# Fitting a minibinder to a Eubacteriales acetyltransferase

Our starting design is a helical minibinder of 77 residues, set against a predicted acetyltransferase from Eubacteriales. Every structure and outcome here is a computer model's prediction, not a measurement.

Target sequence: MIKLEQLSIKDDYKVYEMLQRIGSCENEFKNTAHGISYEEYLEWLKIQDDWSRGENLPKDYVPQTIFWLFDDDVPVGFGKIRHRLTNYSREIGGNIGYAIDPYYRGKGYATKLLALLIDKAKELKVNEILLSVEKYNPASKNVIEKNGGKMISENEYRWYFSFD

Starting binder: QHALNVEKVRRALRGLVDEADALAKRNGGKLTLKEAGQLHSAGIKKYYENPELQTISLEEFKAIFRAEIDAVAARYQ

Here is the predicted structure of the unmutated complex.
């Protein structure tokens, strides 16, 4: 069964191992748990959990929530939803980002992950969903279009999509 | 103090990326779309992540980022 689970302070070692396999920054999506120790990961979970409620946010950050994609009990990827857009996120990254564990790429998980993240963003009452895609990465464009994304603008380096 | 206009920054960064590509081409190379995009994005990130850079002149901003451009061009020598 394919499902999203929200990041929890009780998330276990399997999630940690997945986060070590996903690079520190893939397609402008940052994985700040890459390369940290398991002890640091336990603290990282508390920090991310706080941020999902808007607590202890760094200056100019907005609330943001991390979700794990599970196939049964196996974590296969993750995504992040920023609850509001900022000037920065309108330019780079938008308010939804995601990555798939290298072991599980090429199996359609990215399309499913984005579909579920869009549903979660609506449940969180995110009133504007904007994604950016670097033009050298047309596979990400295909994932967005399969989920019903509409191109609303572009520049020399990026396409911008809306899900309204 | 007035904020540095991000649209002027975007255009200036495009110009600097084009200079880097031209230098690479003179040395038998070229910037890929990925390299050019990442270099431009690095400048945009620098602008947003460093509030002190939003209150300097456009020429000062360009000077700070030019070292990054020169480093990229040097790879093709």
């Amino acid at each position: 069964m394919i499902k999203l689970e929200q990041l929890s302070i009780k998330d276990d070692y399997k999630v940690y191992e997945m986060l070590q396999r996903i690079g520190s920054c893939e397609n402008e999506f940052k994985n700040t748990a890459h390369g940290i120790s398991y002890e640091e990961y336990l603290e990282w979970l508390k920090i991310q959990d706080d941020w999902s409620r808007g607590e202890n946010l760094p200056k100019d950050y907005v609330p943001q929530t991390i979700f794990w994609l599970f196939d049964d009990d196996v974590p296969v990827g993750f995504g992040k939803i920023r609850h509001r857009l900022t000037n920065y996120s309108r330019e780079i990254g938008g308010n939804i980002g995601y990555a798939i564990d290298p072991y599980y790429r090429g199996k359609g998980y990215a399309t499913k992950l984005l579909a579920l993240l869009i549903d979660k963003a609506k449940e969180l009452k995110v009133n504007e969903i904007l994604l950016s895609v670097e033009k050298y990465n047309p596979a990400s464009k295909n994932v967005i279009e399969k989920n019903g994304g509409k191109m609303i603008s572009e520049n020399e380096y990026r396409w911008y999509f809306s899900f309204d | 103090q007035h904020a540095l206009n991000v649209e002027k920054v975007r255009r200036a960064l495009r110009g600097l990326v084009d200079e880097a590509d031209a230098l690479a081409k003179r040395n038998g190379g070229k910037l890929t779309l990925k390299e050019a995009g990442q270099l431009h994005s690095a400048g945009i990130k620098k602008y947003y992540e460093n509030p002190e850079l939003q209150t300097i002149s456009l020429e000062e901003f360009k000077a700070i980022f030019r070292a990054e451009i020169d480093a990229v061009a040097a790879r093709y020598q």

The binder lays its second helix across the target. At one end, its Leu33, Lys34 and His40 rest against target loop residues Lys135, Tyr136 and Tyr157. Midway, its Ser41 hydrogen-bonds to the target's Glu28 and Arg158. Further along, its Ile44, Lys45 and Tyr48 cover a target patch formed by Asn87, Tyr88, Glu91 and Ile92. From helix 1, binder Arg10 and Arg14 make salt bridges to target Glu91 and Glu156.

Each round alters the working design, meaning the best binder so far.

## Round 1: p.Leu33Ile

The p.Leu33Ile variant is predicted to bind less tightly than the working design. Leu33, on helix 2, lies against target Lys135 and Tyr136, but with isoleucine the model cannot place the binder reliably. The two residues are equally large and greasy, so branching next to the backbone may be the problem.

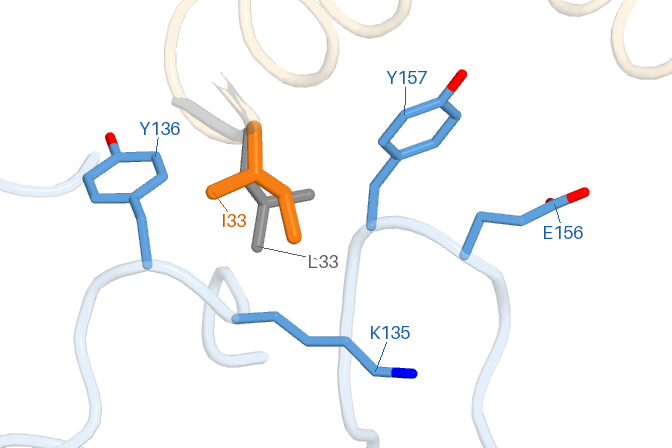
Binder p.Leu33Ile near target Lys135 and Tyr136, with the old side chain gray, the new one orange and target residues blue. Each close-up shows one of several predicted models, with close polar atoms joined by dashes; the text follows the consensus of the predictions, so the two can differ.

## Round 2: p.Leu33Trp

With the working design as the baseline, p.Leu33Trp sharply lowers predicted affinity. No dependable binding arrangement emerges. The broad indole ring is probably too bulky for leucine's spot beside target Lys135 and Tyr136.

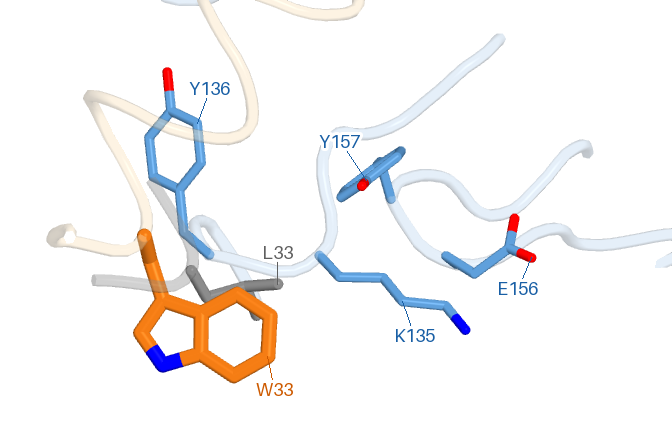
Binder p.Leu33Trp, overlaid on the earlier pose, near target Lys135 and Tyr136.

## Round 3: p.Tyr48Gln

Changing helix 2 with p.Tyr48Gln makes the modelled hold much looser. Tyrosine sits against target Asn87 and Tyr88, whereas glutamine leaves the binder's position uncertain. A flexible amide likely cannot replace the ring's broad, flat surface.

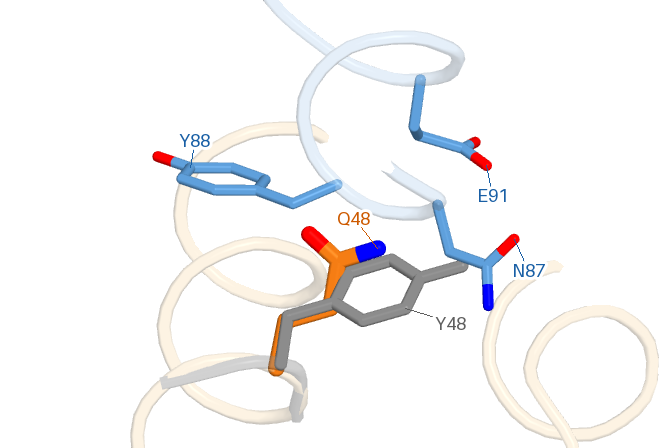
Binder p.Tyr48Gln, overlaid on the earlier pose, near target Asn87, Tyr88 and Glu91.

## Round 4: p.Leu33Val

Against the working design, p.Leu33Val ranks lower for predicted binding. Leucine's fit against target Lys135 and Tyr136 again gives way to an uncertain pose. Valine branches early, like isoleucine, and may also lack the reach.

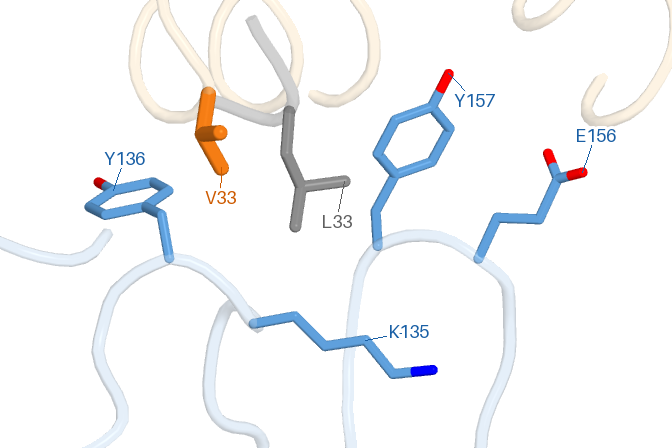
Binder p.Leu33Val near target Lys135, Tyr136 and Tyr157.

## Round 5: p.Glu49Asn

The p.Glu49Asn variant is expected to bind about as tightly as the working design. This helix 2 glutamate only grazes target Tyr88, and asparagine makes no lasting contact, so little seems to be at stake. The starting design stays in place.

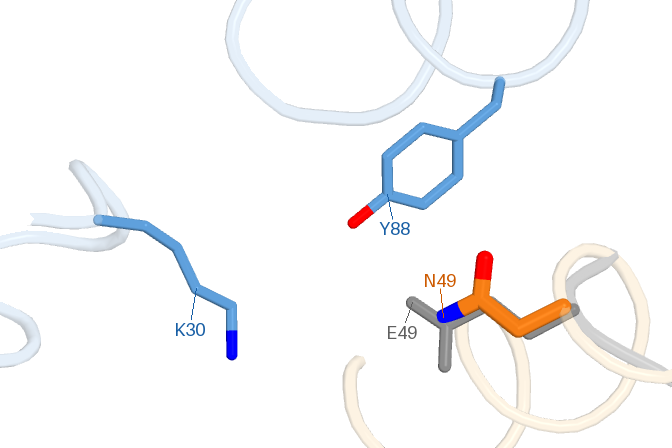
Binder p.Glu49Asn near target Lys30 and Tyr88.

## Round 6: p.Gly37Ser

From the same baseline, p.Gly37Ser raises predicted affinity. Glycine, on helix 2, hardly reaches target Tyr157, while serine nestles against both Tyr136 and Tyr157. The small side chain appears to fill a gap, outweighing binder Lys45's lost contact with target Ile92. Ser37 joins the working design.

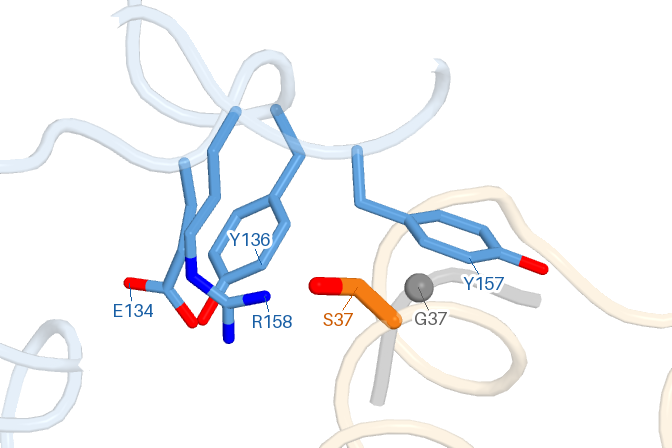
Binder p.Gly37Ser among target Glu134, Tyr136, Tyr157 and Arg158.

## Round 7: p.Tyr48Ser

With p.Tyr48Ser, the computed hold is far looser. Tyrosine now touches target Glu91 as well as Asn87 and Tyr88, and serine yields no trustworthy pose. Keeping a hydroxyl without the ring seems insufficient.

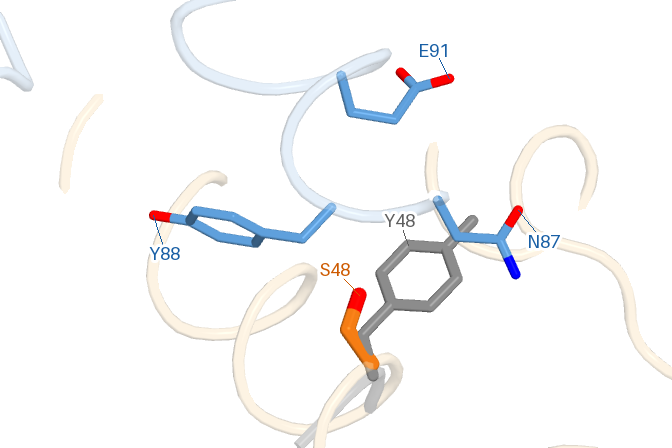
Binder p.Tyr48Ser near target Asn87, Tyr88 and Glu91.

## Round 8: p.Lys45Leu

Compared with the working design, p.Lys45Leu ranks higher for predicted binding. Lysine leans on target Tyr88 but brings its positive charge close to target Lys30. Leucine keeps the Tyr88 contact and presumably relieves that repulsion.

Other contacts shift too. Binder Ala36 meets target Tyr157, and Ser37 gains hydrogen bonds to target Glu134 and Arg158, the latter involving backbone. Binder Arg10 and Arg14 lose their salt bridges, which suggests those are dispensable. Leu45 is carried forward.

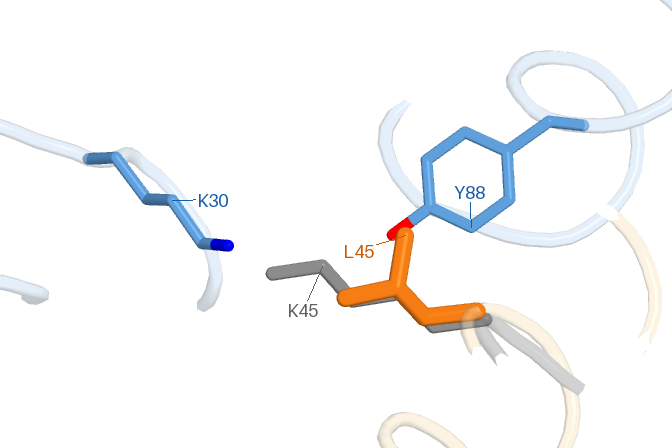
Binder p.Lys45Leu beside target Lys30 and Tyr88.

## Round 9: p.Ile44Leu + p.Tyr48Glu

The p.Ile44Leu + p.Tyr48Glu variant is predicted to bind far less tightly. On helix 2, leucine keeps isoleucine's contacts with target Tyr88, Glu91 and Ile92, while glutamate at 48 keeps Tyr88 but loses Asn87. Binder Ser41 regains hydrogen bonds to target Glu28 and Arg158, as Ser37 drops one to Arg158. Losing the ring would fit earlier rounds, but this pairing cannot separate the two effects.

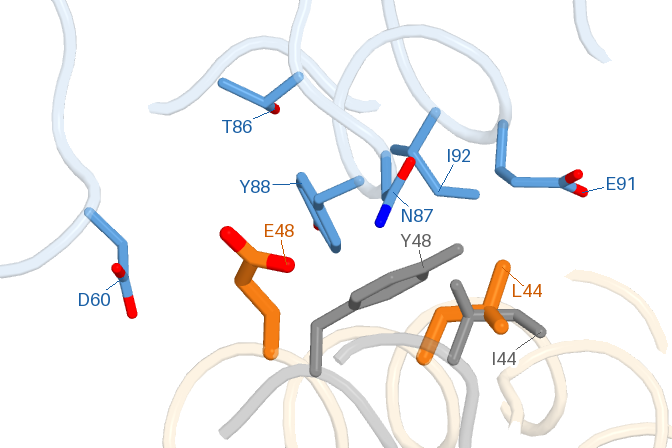
Binder p.Ile44Leu + p.Tyr48Glu near target Asn87, Tyr88, Glu91 and Ile92.

## Round 10: p.Ser41Leu

Relative to the working design, p.Ser41Leu lowers expected affinity. In the middle of helix 2, serine now only brushes target Glu28, Tyr88, Ile92 and Arg158. Leucine settles against Ile92, but binder Ser37 loses its hydrogen bonding to Arg158. A greasy group probably offers this partly charged site too little in return.

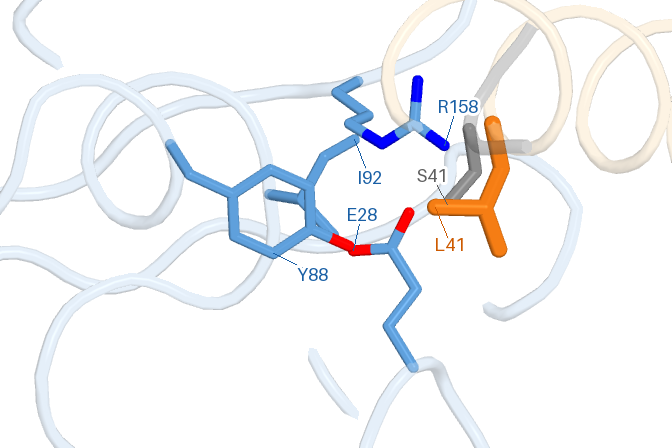
Binder p.Ser41Leu among target Glu28, Tyr88, Ile92 and Arg158.

## Round 11: p.Lys62Glu

After p.Lys62Glu, the modelled hold is neither tighter nor looser. The helix 4 lysine forms a salt bridge with target Glu91, and glutamate has no stable partner. The bridge apparently adds little, perhaps because water competes for both charges. Lys62 stays.

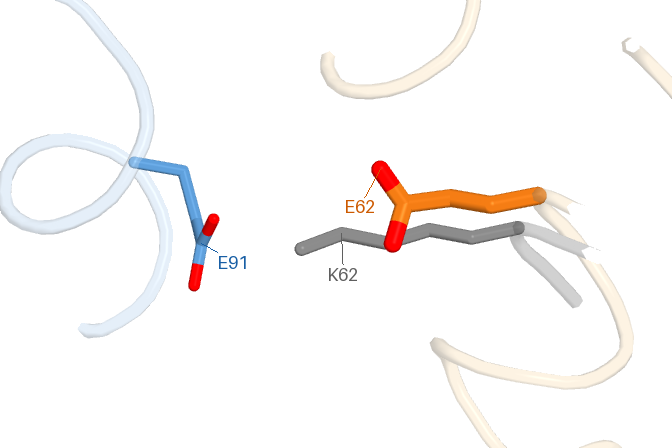
Binder p.Lys62Glu near target Glu91.

## Round 12: p.Tyr48Ala

Set beside the working design, p.Tyr48Ala ranks far lower for predicted binding. Without the ring against target Asn87 and Tyr88, the model finds no convincing placement. Alanine favors helices, so missing surface is a likelier cause than a disturbed helix.

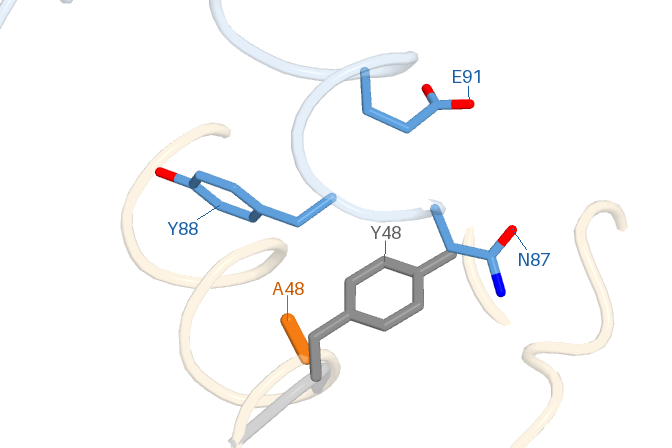
Binder p.Tyr48Ala near target Asn87, Tyr88 and Glu91.

## Round 13: p.Arg66Gln

The p.Arg66Gln variant is predicted to bind about as tightly as the working design. On helix 4, arginine's salt bridge to target Glu156 gives way to glutamine's hydrogen bond with target Tyr157. It looks like an even trade, and Arg66 remains.

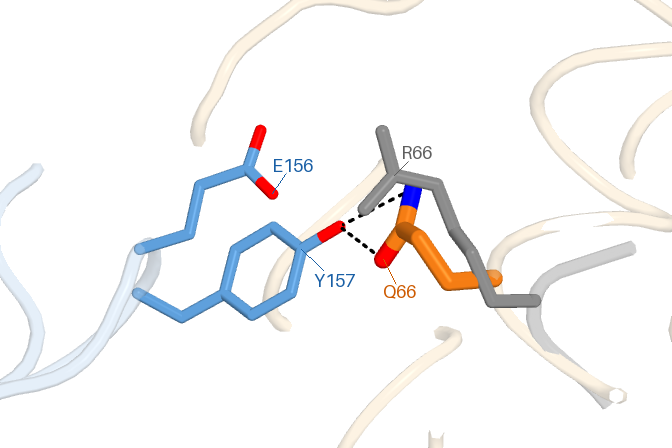
Binder p.Arg66Gln near target Glu156 and Tyr157.

## Round 14: p.Ser41Asp

Taking the working design as the baseline, p.Ser41Asp raises computed affinity. In place of serine's glancing contacts, aspartate rests on target Ile92 and forms a salt bridge with Arg158. It also sits near the negative target residues Glu28 and Glu134, and binder Ser37 loses its hydrogen bonds to Glu134 and Arg158.

Leucine at 41 likewise reached Ile92 and cost Ser37 its bonds to Arg158, so the salt bridge is the likely difference. Asp41 enters the working design.

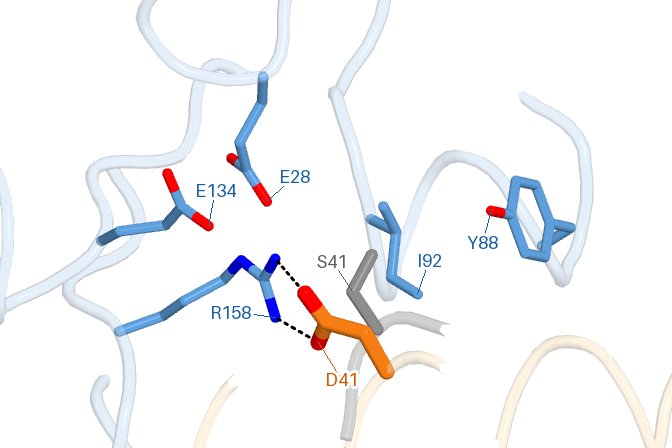
Binder p.Ser41Asp among target Glu28, Ile92, Glu134 and Arg158.

## Round 15: p.Lys34Trp

Introducing p.Lys34Trp on helix 2 makes the predicted hold much looser. Tryptophan lies against target Tyr136 as lysine does, and binder Gln38 even gains a hydrogen bond to that tyrosine. The contacts do not explain the drop.

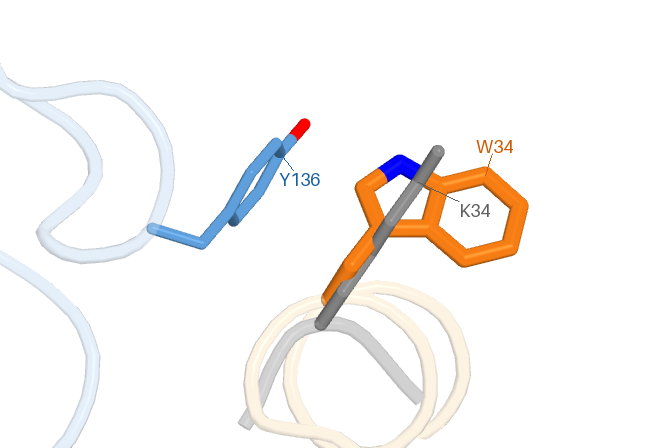
Binder p.Lys34Trp beside target Tyr136.

## Round 16: p.Leu58Asn + p.Val72Ala

Against the working design, p.Leu58Asn + p.Val72Ala ranks higher for predicted binding. Both positions are on helix 4. Leucine at 58 presses against target Glu91, whereas asparagine hydrogen-bonds to it, as binder Tyr48 now does too. Neither residue at 72 touches the target consistently. Polar partners plausibly suit Glu91 better, but neither substitution is tested alone, so neither can claim the gain. Both are kept.

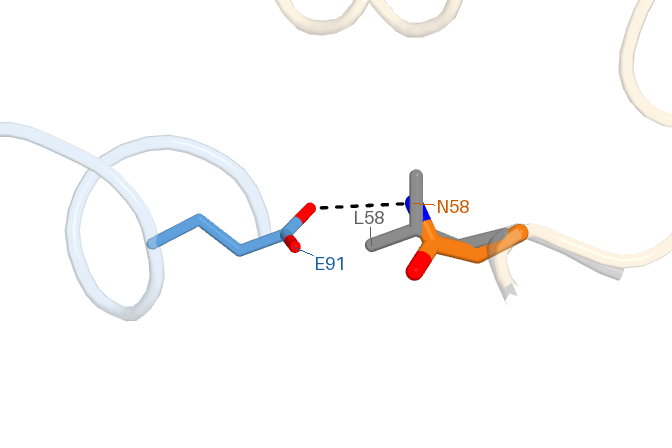
Binder p.Leu58Asn beside target Glu91.

## Round 17: p.Leu33Val

On this updated background, p.Leu33Val is predicted to bind less tightly than the working design. Leucine now reaches target Lys135, Tyr136 and Tyr157, while valine holds on to none of them. That supports the idea that it is too short.

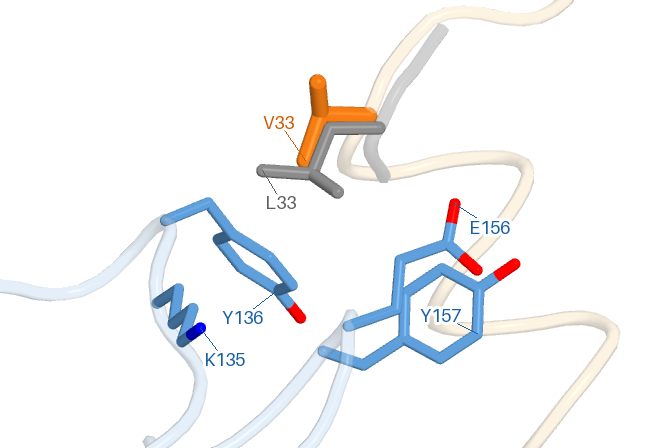
Binder p.Leu33Val near target Lys135, Tyr136 and Tyr157.

## Round 18: p.Ile44Arg

Relative to the working design, p.Ile44Arg greatly lowers predicted affinity. Isoleucine tucks against target Tyr88, Glu91 and Ile92, and arginine leaves the binder without a reliable pose. Although Glu91 offers an opposite charge, a long, charged side chain probably fits this snug spot poorly.

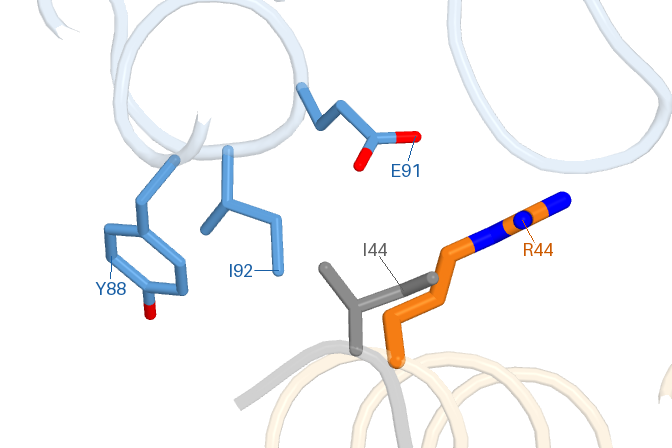
Binder p.Ile44Arg, overlaid on the earlier pose, near target Tyr88, Glu91 and Ile92.

## The final design

The best design comes from round 16 and carries p.Gly37Ser + p.Ser41Asp + p.Lys45Leu + p.Leu58Asn + p.Val72Ala. Its predicted binding is far better than the starting design's, and the model is confident in its interface.

Final binder: QHALNVEKVRRALRGLVDEADALAKRNGGKLTLKEASQLHDAGILKYYENPELQTISNEEFKAIFRAEIDAAAARYQ

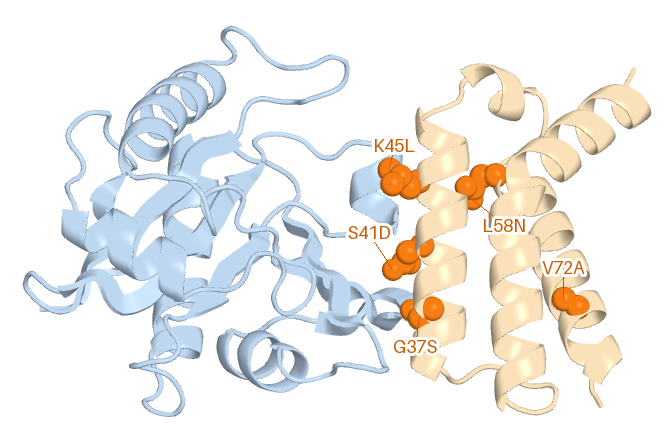
The final complex, with the target pale blue, the binder pale orange and the substituted side chains as orange spheres.

## What this target wants

The predictions favor a binder anchored at both ends of helix 2. One end needs leucine at 33 against the target's Lys135, Tyr136 and Tyr157, with lysine preferred over tryptophan at 34. The other needs the ring of Tyr48 on target Asn87 and Tyr88, and a compact hydrophobic residue such as Ile44 against Tyr88 and Ile92.

Between these anchors, the models favor a small serine at 37 beside target Tyr136 and Tyr157, aspartate at 41 to pair with target Arg158, and uncharged leucine at 45 near target Lys30. Asparagine at 58 may help by hydrogen-bonding to target Glu91, though it is only tested alongside Ala72. Binder positions 49, 62 and 66 tolerate the changes tried.

The predictions argue against early-branching or oversized residues at 33, tryptophan at 34, leucine at 41, arginine at 44, lysine at 45 and giving up the ring at 48.